The target was a bacterial DUF1905 domain-containing protein.

Target sequence (residues cited without a prefix): MNPNYSLARFTAILQKSTEKRGWTYVIWPESASFFGTRARVKVRASAEGEVFEGSFMPLGDGNHKLPLKGNFLELIEKEVGDQVSISILERLDTGPTCDIS

Starting antibody Fv (heavy chain H: and light chain L:, each numbered sequentially): VH: QVQLQETGGGLVQPGGSMKISCVTSGFKFRFYYSSWVRQSPGKGLEWVAEIQPPSRGGTTYYAPSVKGRFTVSRDDSQNMVYLQMNNLRAEDTGIYYCAQIRVDEVGMIYWGQGTTVTVSS VL: DIVLTQTPLTLPVSPGQRATISCRASQSVYANGRNFFNWYQQKPGQPPKLLVHAGNNLASGVPARFSGSGSGTDFTLTIHPVEPEDFATYYCQQALSDVETFGGGTKLEIK

The predicted pose of the binder on its target:
């Protein structure tokens, strides 16, 4: 991996799903166009200078949502309602379809 | 290091009131849900109440057995969780644990040692 | 309320054997791609300790002899091989509904 290279960058607002302990996620408009697929896309990415692995989960309309894990949110000190900039560093794998939120 | 310390337990008569507290340290409290879980001597665990962090709306949830009598609250500036218990009953007797759940997780990852509440005449 | 039924209530095993503990939920605890379901261990005089979160994820520091499986309504905790320090009470828990619930517990005892 080239540490100074990113495939894409986007900015989004952290949101949560509606259930009591819902996922915190961002939505990337037109992510299907960028990735060339409407399927799940696994990536290595960064936010706030910190690297993480995550999976873009399809929403069915050309968008994906990217959940962020709680330990990563705590690390970067970002909460629902905050803006984050996500840099896509590497596509890892389009894994098998799992249960989708 | 992560620490949780419950305080304020003791003996109280039926119909009385008591407030217990949990002080936390060693983690970024605003990223955690806080729950109270109780256990009668020699018996199982019973979830009592939960409060969301402010960024999630600060919503409170209660077990049916305590709803209307107990109030959970938090003070994020002091890393504190509280449980105000009113109109106490014998069945409220037990050890009360403070537990913490990181946002976007589902398990109670940090637990205190508990404080004992005894409701007896 | 989602009722969690644990079986068995007591489970005698010898060290080195396999222990299997079951928990059945009265409603599915699966939502948004995950199970809102956890396993805890509790030894006498101690608070509970998280073993497995979200159905099948081992908590940090938990030995690999523990595993969680299942989804939706049926969940299993497996210990193989059982070690002397594993004799304790095990609780399942759901965190999906507004009113969270624990199972009644399974006491793992030396046979």
């Amino acid at each position: 991996m080239n540490p100074n290279y990113s495939l894409a960058r986007f900015t989004a607002i952290l949101q949560k799903s509606t259930e009591k302990r819902g996922w915190t996620y961002v939505i990337w408009p037109e992510s299907a166009s960028f990735f060339g697929t409407r399927a799940r896309v696994k990536v290595r990415a960064s936010a706030e200078g910190e690297v993480f692995e995550g999976s873009f989960m399809p929403l069915g309309d050309g968008n994906h949502k990217l959940p962020l894990k709680g330990n990563f949110l705590e690390l970067i000190e970002k909460e629902v309602g905050d803006q984050v900039s996500i840099s896509i560093l590497e596509r890892l794998d389009t894994g098998p379809t799992c249960d989708i939120s | 290091q992560v620490q949780l310390q419950e305080t304020g337990g003791g003996l109280v008569q039926p119909g009385g009131s008591m407030k217990i507290s949990c002080v936390t340290s060693g983690f970024k409290f605003r990223f955690y849900y806080s729950s109270w879980v109780r256990q009668s001597p020699g018996k199982g665990l019973e979830w009592v109440a939960e409060i969301q962090p402010p960024s999630r709306g600060g919503t409170t949830y209660y077990a049916p057995s305590v709803k209307g009598r107990f109030t959970v609250s938090r003070d994020d500036s002091q890393n504190m969780v509280y449980l105000q218990m009113n109109n106490l009953r014998a069945e409220d007797t037990g050890i009360y644990y403070c537990a913490q759940i990181r946002v976007d997780e589902v398990g109670m990852i940090y637990w205190g040692q508990g404080t004992t509440v005894t409701v007896s005449s | 309320d989602i009722v969690l039924t644990q079986t068995p209530l007591t489970l005698p095993v010898s060290p080195g054997q396999r222990a299997t503990i079951s928990c059945r939920a009265s409603q599915s605890v699966y939502a948004n791609g995950r199970n809102f379901f956890n396993w805890y261990q509790q030894k006498p005089g101690q608070p509970p300790k998280l073993l497995v979160h979200a159905g099948n994820n081992l908590a940090s520091g938990v030995p690999a002899r523990f595993s969680g499986s299942g989804s939706g309504t049926d969940f299993t905790l497996t210990i193989h091989p059982v070690e002397p320090e594993d004799f304790a009470t095990y609780y399942c828990q759901q965190a999906l509904s507004d009113v969270e619930t624990f199972g009644g517990g399974t006491k793992l005892e030396i046979k």

The structures were computed, and every binding outcome is a prediction from a modeled interface, not a measurement.

## Mutant 1: H:F31D

H:F31D was predicted to bind far worse than the starting design, which remained the current lead. In CDR-H1, the phenylalanine had rested against target L73, E74, E77, K78 and E79. The mutant could not be placed reliably, so its contacts are unknown. Plausibly, aspartate both removed a broad packing surface and brought negative charge to an acidic patch.

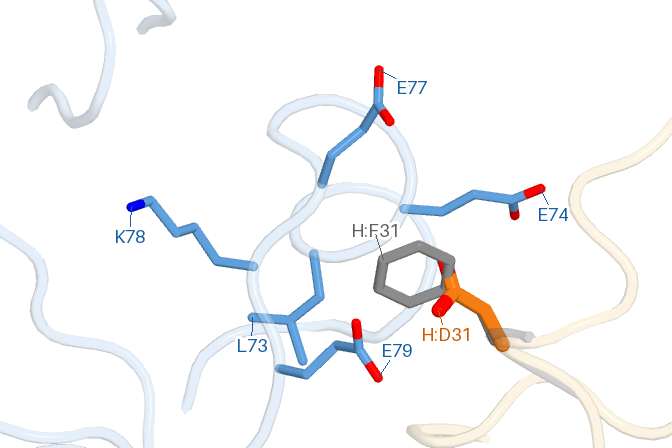
H:F31D overlaid on the earlier pose, with the old side chain in gray, the new one in orange and target L73, E74, E77, K78 and E79 in blue. Throughout, dashed lines are the polar contacts of just the one model drawn; the text counts only contacts that most of the models share.

## Mutant 2: H:S55I and L:F36V

Pairing H:S55I with L:F36V gave a predicted loss, and neither was kept. In CDR-H2, isoleucine still touched target E79 but lacked serine's hydrogen bond to it. In CDR-L1, valine reached only target R21, whereas phenylalanine had also covered E19. H:E50 and H:Q52 lost their polar links to target K20 as well. Either change could have been responsible.

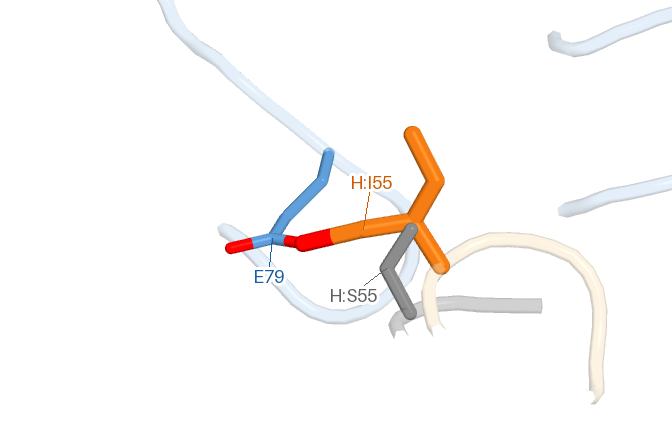
H:S55I beside target E79.

## Mutant 3: H:Y32A

With H:Y32A, predicted affinity decreased, so the tyrosine stayed. This CDR-H1 residue had lain against target E74 and hydrogen-bonded to it, while alanine made no lasting contact. H:K28 also lost its backbone hydrogen bond to E74, and H:R30 its salt bridge to target E77, suggesting that the large side chain helped position its neighbors.

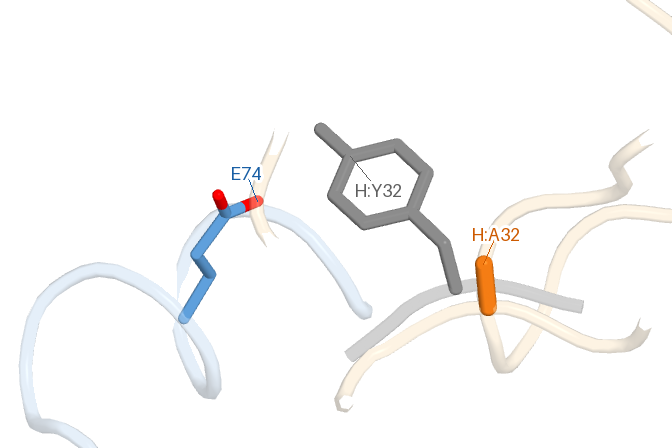
H:Y32A beside target E74.

## Mutant 4: H:Y32N and H:R102Q

H:Y32N plus H:R102Q produced a large predicted loss and was discarded. The CDR-H3 arginine had formed a salt bridge with target E74 and leaned on G70 and N71, and the tyrosine had also engaged E74. Neither replacement held on to the target, and H:K28 lost its hydrogen bonds to E74. Loosening this helix from both loops probably explains the loss, though each change's share is unknown.

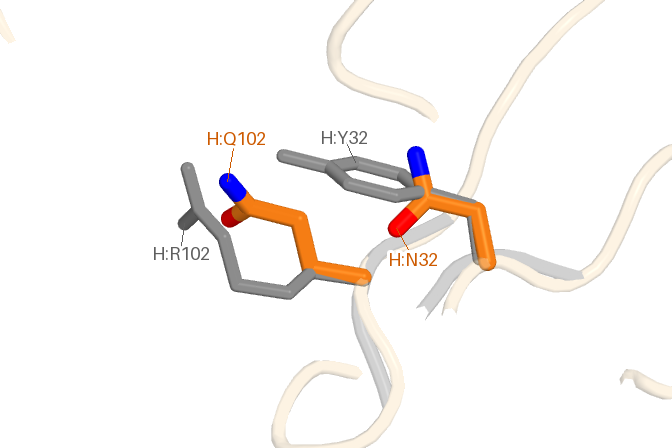
H:R102Q and H:Y32N, with the old binder overlaid on the new pose and no target residue near enough to draw.

## Mutant 5: L:N32S and L:G33W

The mutant carrying L:N32S and L:G33W was predicted to bind better and became the current lead. In CDR-L1, serine preserved asparagine's hydrogen bond to target E19 and the backbone bond to W23. Glycine had made no stable contact, but tryptophan reached target W23, M57 and K65. That added, largely nonpolar packing is the likelier explanation, although neither change was tested alone.

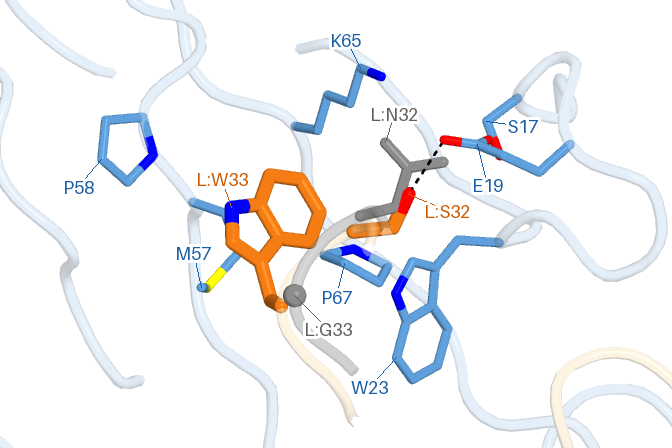
L:N32S and L:G33W among target S17, E19, W23, M57, P58, K65 and P67.

## Mutant 6: H:R30Y and H:Y32R

H:R30Y with H:Y32R left predicted affinity about the same, and the current lead stood. H:Y30 hydrogen-bonded to target E79 in place of arginine's salt bridges to E77 and E79, while H:R32 replaced tyrosine's hydrogen bond to target E74 with a salt bridge. H:F31 lost some packing, and CDR-L1 gained contacts with target D99 and I100. These shifts may have canceled out.

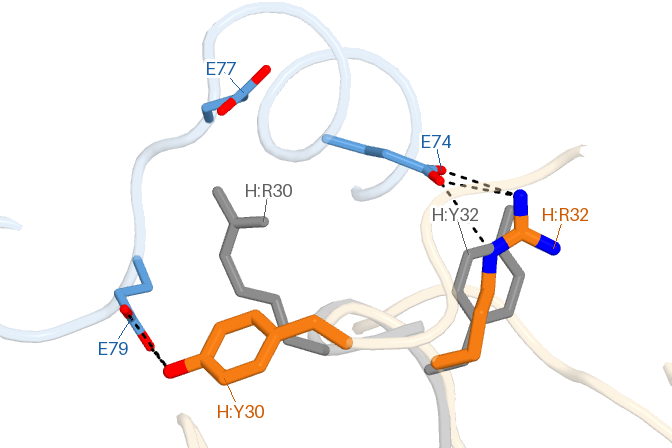
H:R30Y and H:Y32R with target E74, E77 and E79.

## Mutant 7: H:F31I and H:D104K

Combining H:F31I and H:D104K sharply decreased predicted affinity, and both were dropped. Isoleucine sat against target G70, N71 and E74, without the ring's contacts at L73 and E77 through E79. In CDR-H3, aspartate had touched target W23 and hydrogen-bonded to the side chain and backbone of T24, whereas lysine found no steady partner. Disruption at either site could have contributed.

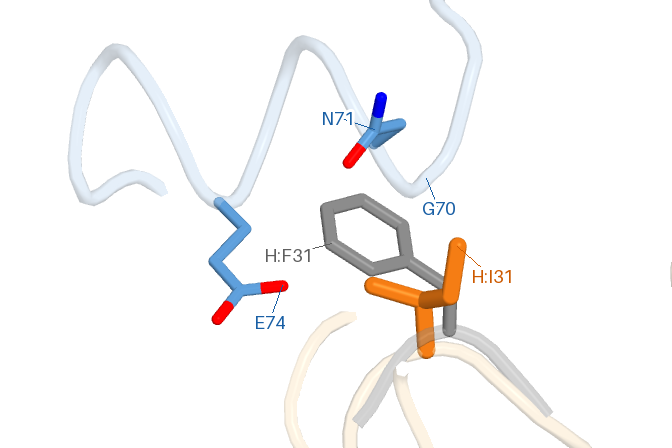
H:F31I near target G70, N71 and E74, with the old binder overlaid on the new pose.

## Mutant 8: L:D98T

L:D98T made no appreciable difference to predicted binding and was not adopted. Both residues hydrogen-bonded to target K20 through the CDR-L3 backbone, which probably explains why the acidic side chain was replaceable.

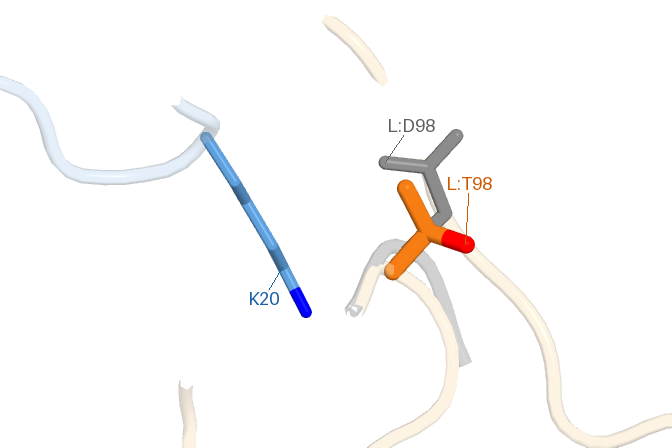
L:D98T beside target K20.

## Mutant 9: H:Y32F

H:Y32F was predicted to bind about as well as the current lead, which stayed in place. Removing the hydroxyl eliminated the hydrogen bond to target E74 and left the ring only grazing it. H:K28's backbone bond to E74 also disappeared. Given the predicted loss with alanine, bulk seemed to matter more here than those bonds.

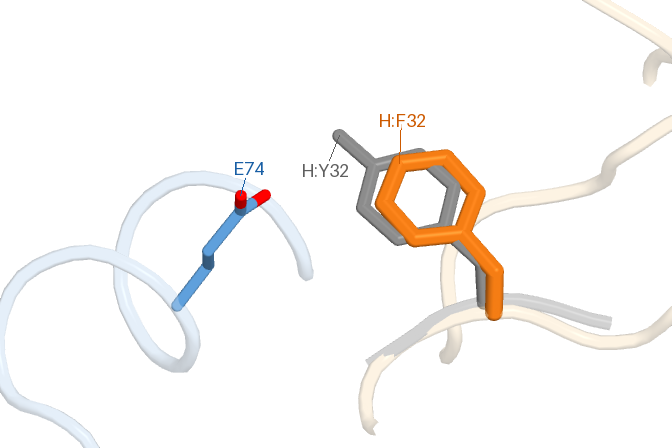
H:Y32F next to target E74.

## Mutant 10: H:D104R

H:D104R caused a large predicted loss and was rejected. Arginine kept contact with target W23 but gave up aspartate's packing and hydrogen bonds at T24. Consistent with the lysine-containing mutant, this suggested that a long, positive side chain could not fit the close polar contacts at this site.

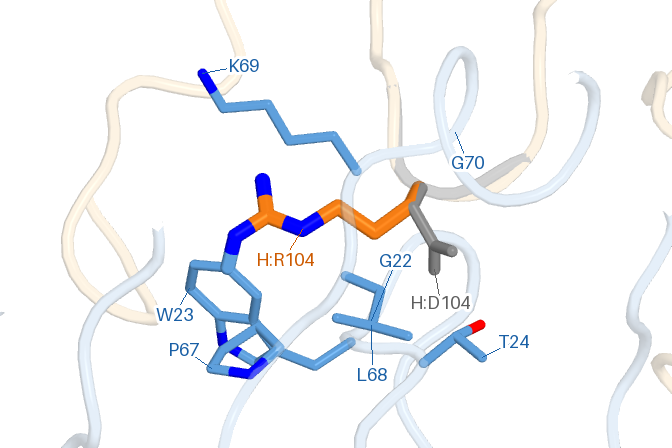
H:D104R among target G22, W23, T24, P67, L68, K69 and G70.

## Mutant 11: L:S97Y

After L:S97Y, predicted affinity was essentially unchanged, so serine was retained. The hydrogen bond from this CDR-L3 position to target K20 used the binder's backbone and survived the change. CDR-L1 picked up contacts with target T97 and D99 while L:F36 lost touch with target R21, with no evident net benefit.

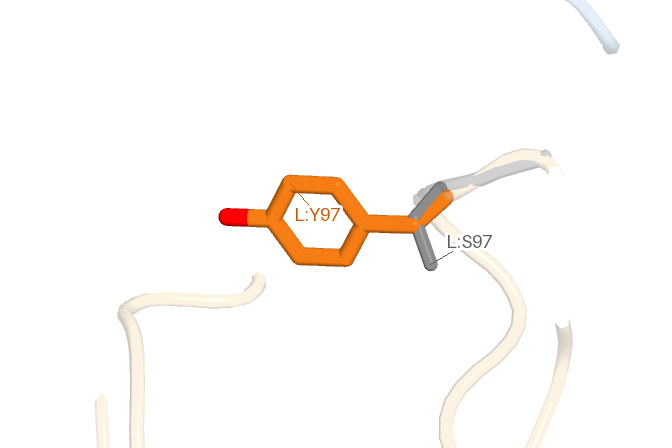
L:S97Y, with no target residue close enough to show.

## Mutant 12: H:E105S

H:E105S was neutral for predicted binding and was not carried forward. The CDR-H3 glutamate had only brushed target R21, G70 and N71, and serine brushed R21 alone. There was apparently little direct interaction to lose.

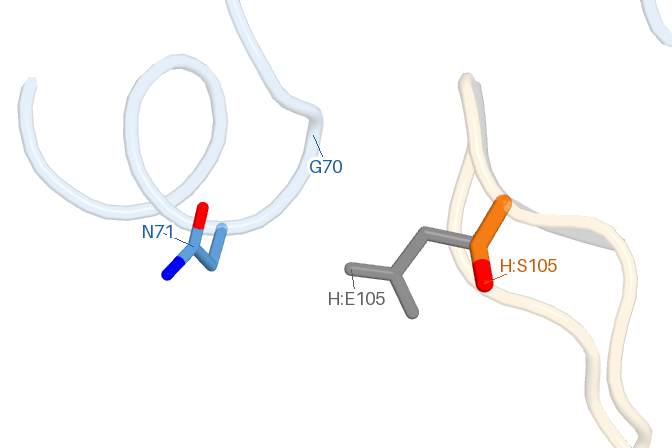
H:E105S near target G70 and N71.

## Mutant 13: L:F36Y

L:F36Y increased predicted affinity and joined the current lead. Both rings lay against target R21, but elsewhere in CDR-L1, L:Y30 gained packing and a hydrogen bond with target D99, and L:W33 formed a backbone-to-backbone bond with target I100. The hydroxyl may have helped settle the loop. However, those contacts had also appeared in mutant 6 without a net gain, so the explanation is tentative.

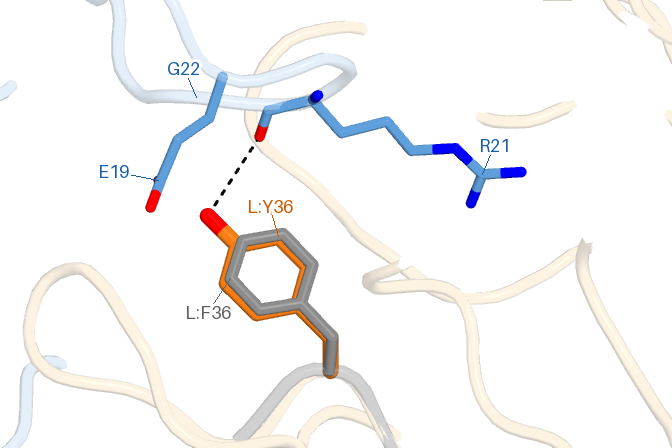
L:F36Y with target E19, R21 and G22.

## Mutant 14: H:E105L

H:E105L was predicted to bind worse and was set aside. Like glutamate, leucine hardly met the target. Elsewhere, the salt bridges from H:E50 to target K20 and from H:R102 to target E74 disappeared. Since serine had been tolerated in the previous lead, hydrophobic bulk disturbing the surroundings seems a likelier cause than the missing charge.

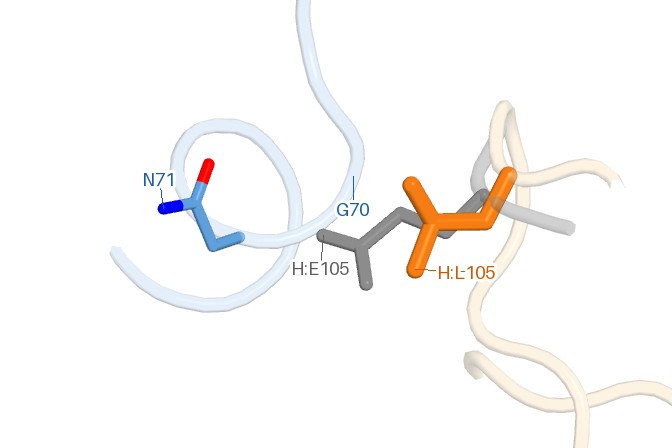
H:E105L near target G70 and N71.

## Mutant 15: H:I101L

Predicted binding held roughly level with H:I101L, and the current lead kept isoleucine. At this CDR-H3 position, leucine made only glancing contact with target R21, where isoleucine had packed. Hydrogen bonds from H:Q52, H:R56 and H:V106 to the target's K20 to G22 stretch were also lost. The contacts do not explain why this cost so little.

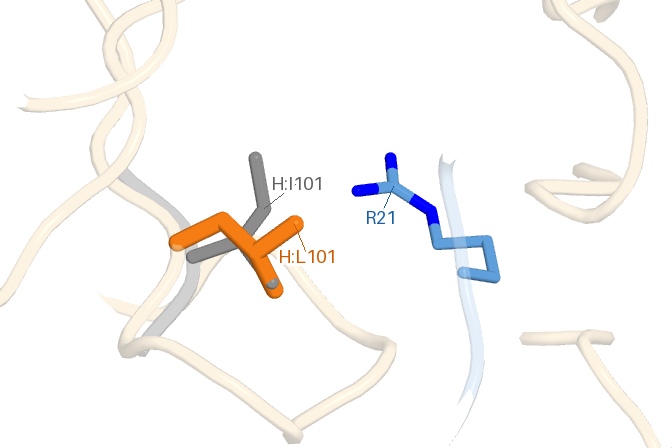
H:I101L beside target R21.

## Mutant 16: H:D104N

H:D104N brought a predicted gain and entered the current lead. Asparagine kept the packing at target W23 and T24 and the bond to T24's backbone, while exchanging the bond to T24's side chain for one to L68's backbone. H:R56 gained bonds to the target backbone at S17 and E19, although others were lost, including H:S55 to target E79 and L:S32 to target E19. An amide is about the size of a carboxylate but can donate hydrogen bonds as well as accept them, which may suit a site lined with exposed backbone.

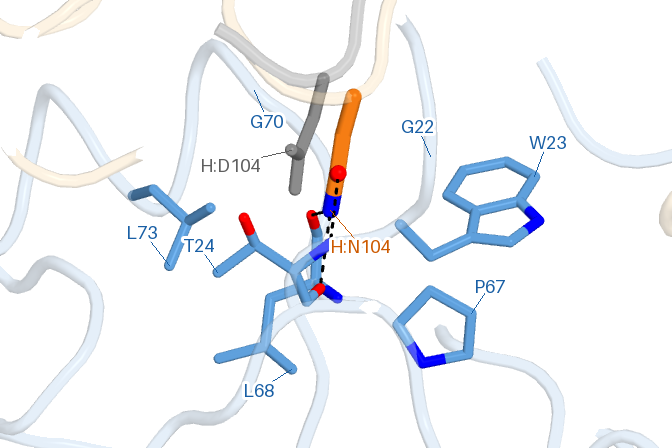
H:D104N among target G22, W23, T24, P67, L68, G70 and L73.

## Mutant 17: L:R34A

L:R34A was predicted to bind much worse, so the current lead was retained. The CDR-L1 arginine had rested against target W23, which alanine scarcely reached. H:R56 also lost its bonds to target S17 and E19, and new contacts at H:S55 and H:N104 did not compensate. Arginine's long chain and flat guanidinium group probably served to cover the tryptophan ring.

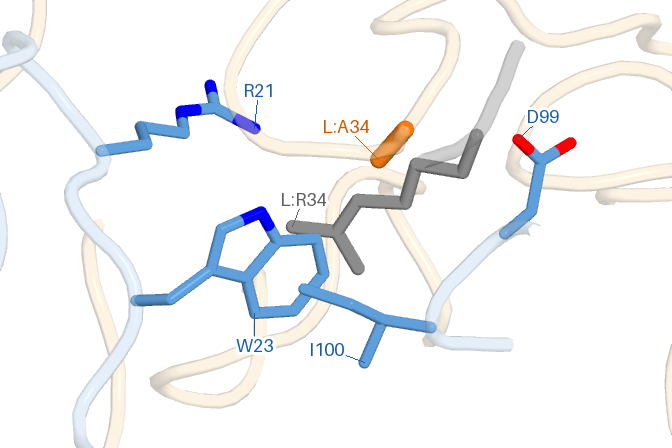
L:R34A with target R21, W23, D99 and I100.

## The best design and what the predictions favored

Mutant 16 was the best overall. It carried L:N32S, L:G33W, L:F36Y and H:D104N and was predicted to bind far better than the start, with a confidently modeled interface.

Final sequence: VH: QVQLQETGGGLVQPGGSMKISCVTSGFKFRFYYSSWVRQSPGKGLEWVAEIQPPSRGGTTYYAPSVKGRFTVSRDDSQNMVYLQMNNLRAEDTGIYYCAQIRVNEVGMIYWGQGTTVTVSS VL: DIVLTQTPLTLPVSPGQRATISCRASQSVYASWRNYFNWYQQKPGQPPKLLVHAGNNLASGVPARFSGSGSGTDFTLTIHPVEPEDFATYYCQQALSDVETFGGGTKLEIK

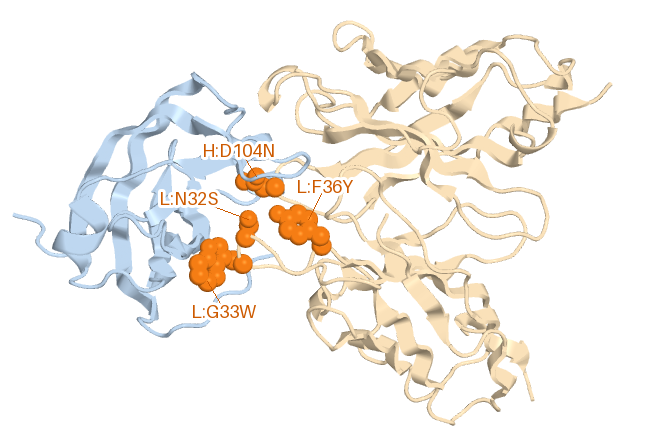
The final complex, with the target in pale blue, the binder in pale orange and side chains that differ from the start as orange spheres.

At the target's acidic E74, E77 and E79 patch, the predictions favored large side chains flanked by positive ones: an aromatic H:F31, bulk at H:32 (tyrosine or phenylalanine), and salt bridges from H:K28, H:R30 and H:R102. The target's basic K20 and R21 were met by acidic H:E50 and L:E100, neither of which was varied, and by a ring at L:36, preferably tyrosine.

Around target W23 and T24, the models favored a long side chain at L:34 and a compact hydrogen-bonding one at H:104, with asparagine ahead of aspartate, while H:R56 held the adjacent target backbone. Tryptophan at L:33, introduced alongside L:S32, extended the final interface to target M57, P58 and I100.

L:97 and L:98, which bonded through their backbones, tolerated the changes tried, as did H:101. The predictions argued against aspartate at H:31, alanine at H:32 or L:34, a long positive residue at H:104, leucine at H:105, and removing the H:Y32 and H:R102 contacts with target E74 together.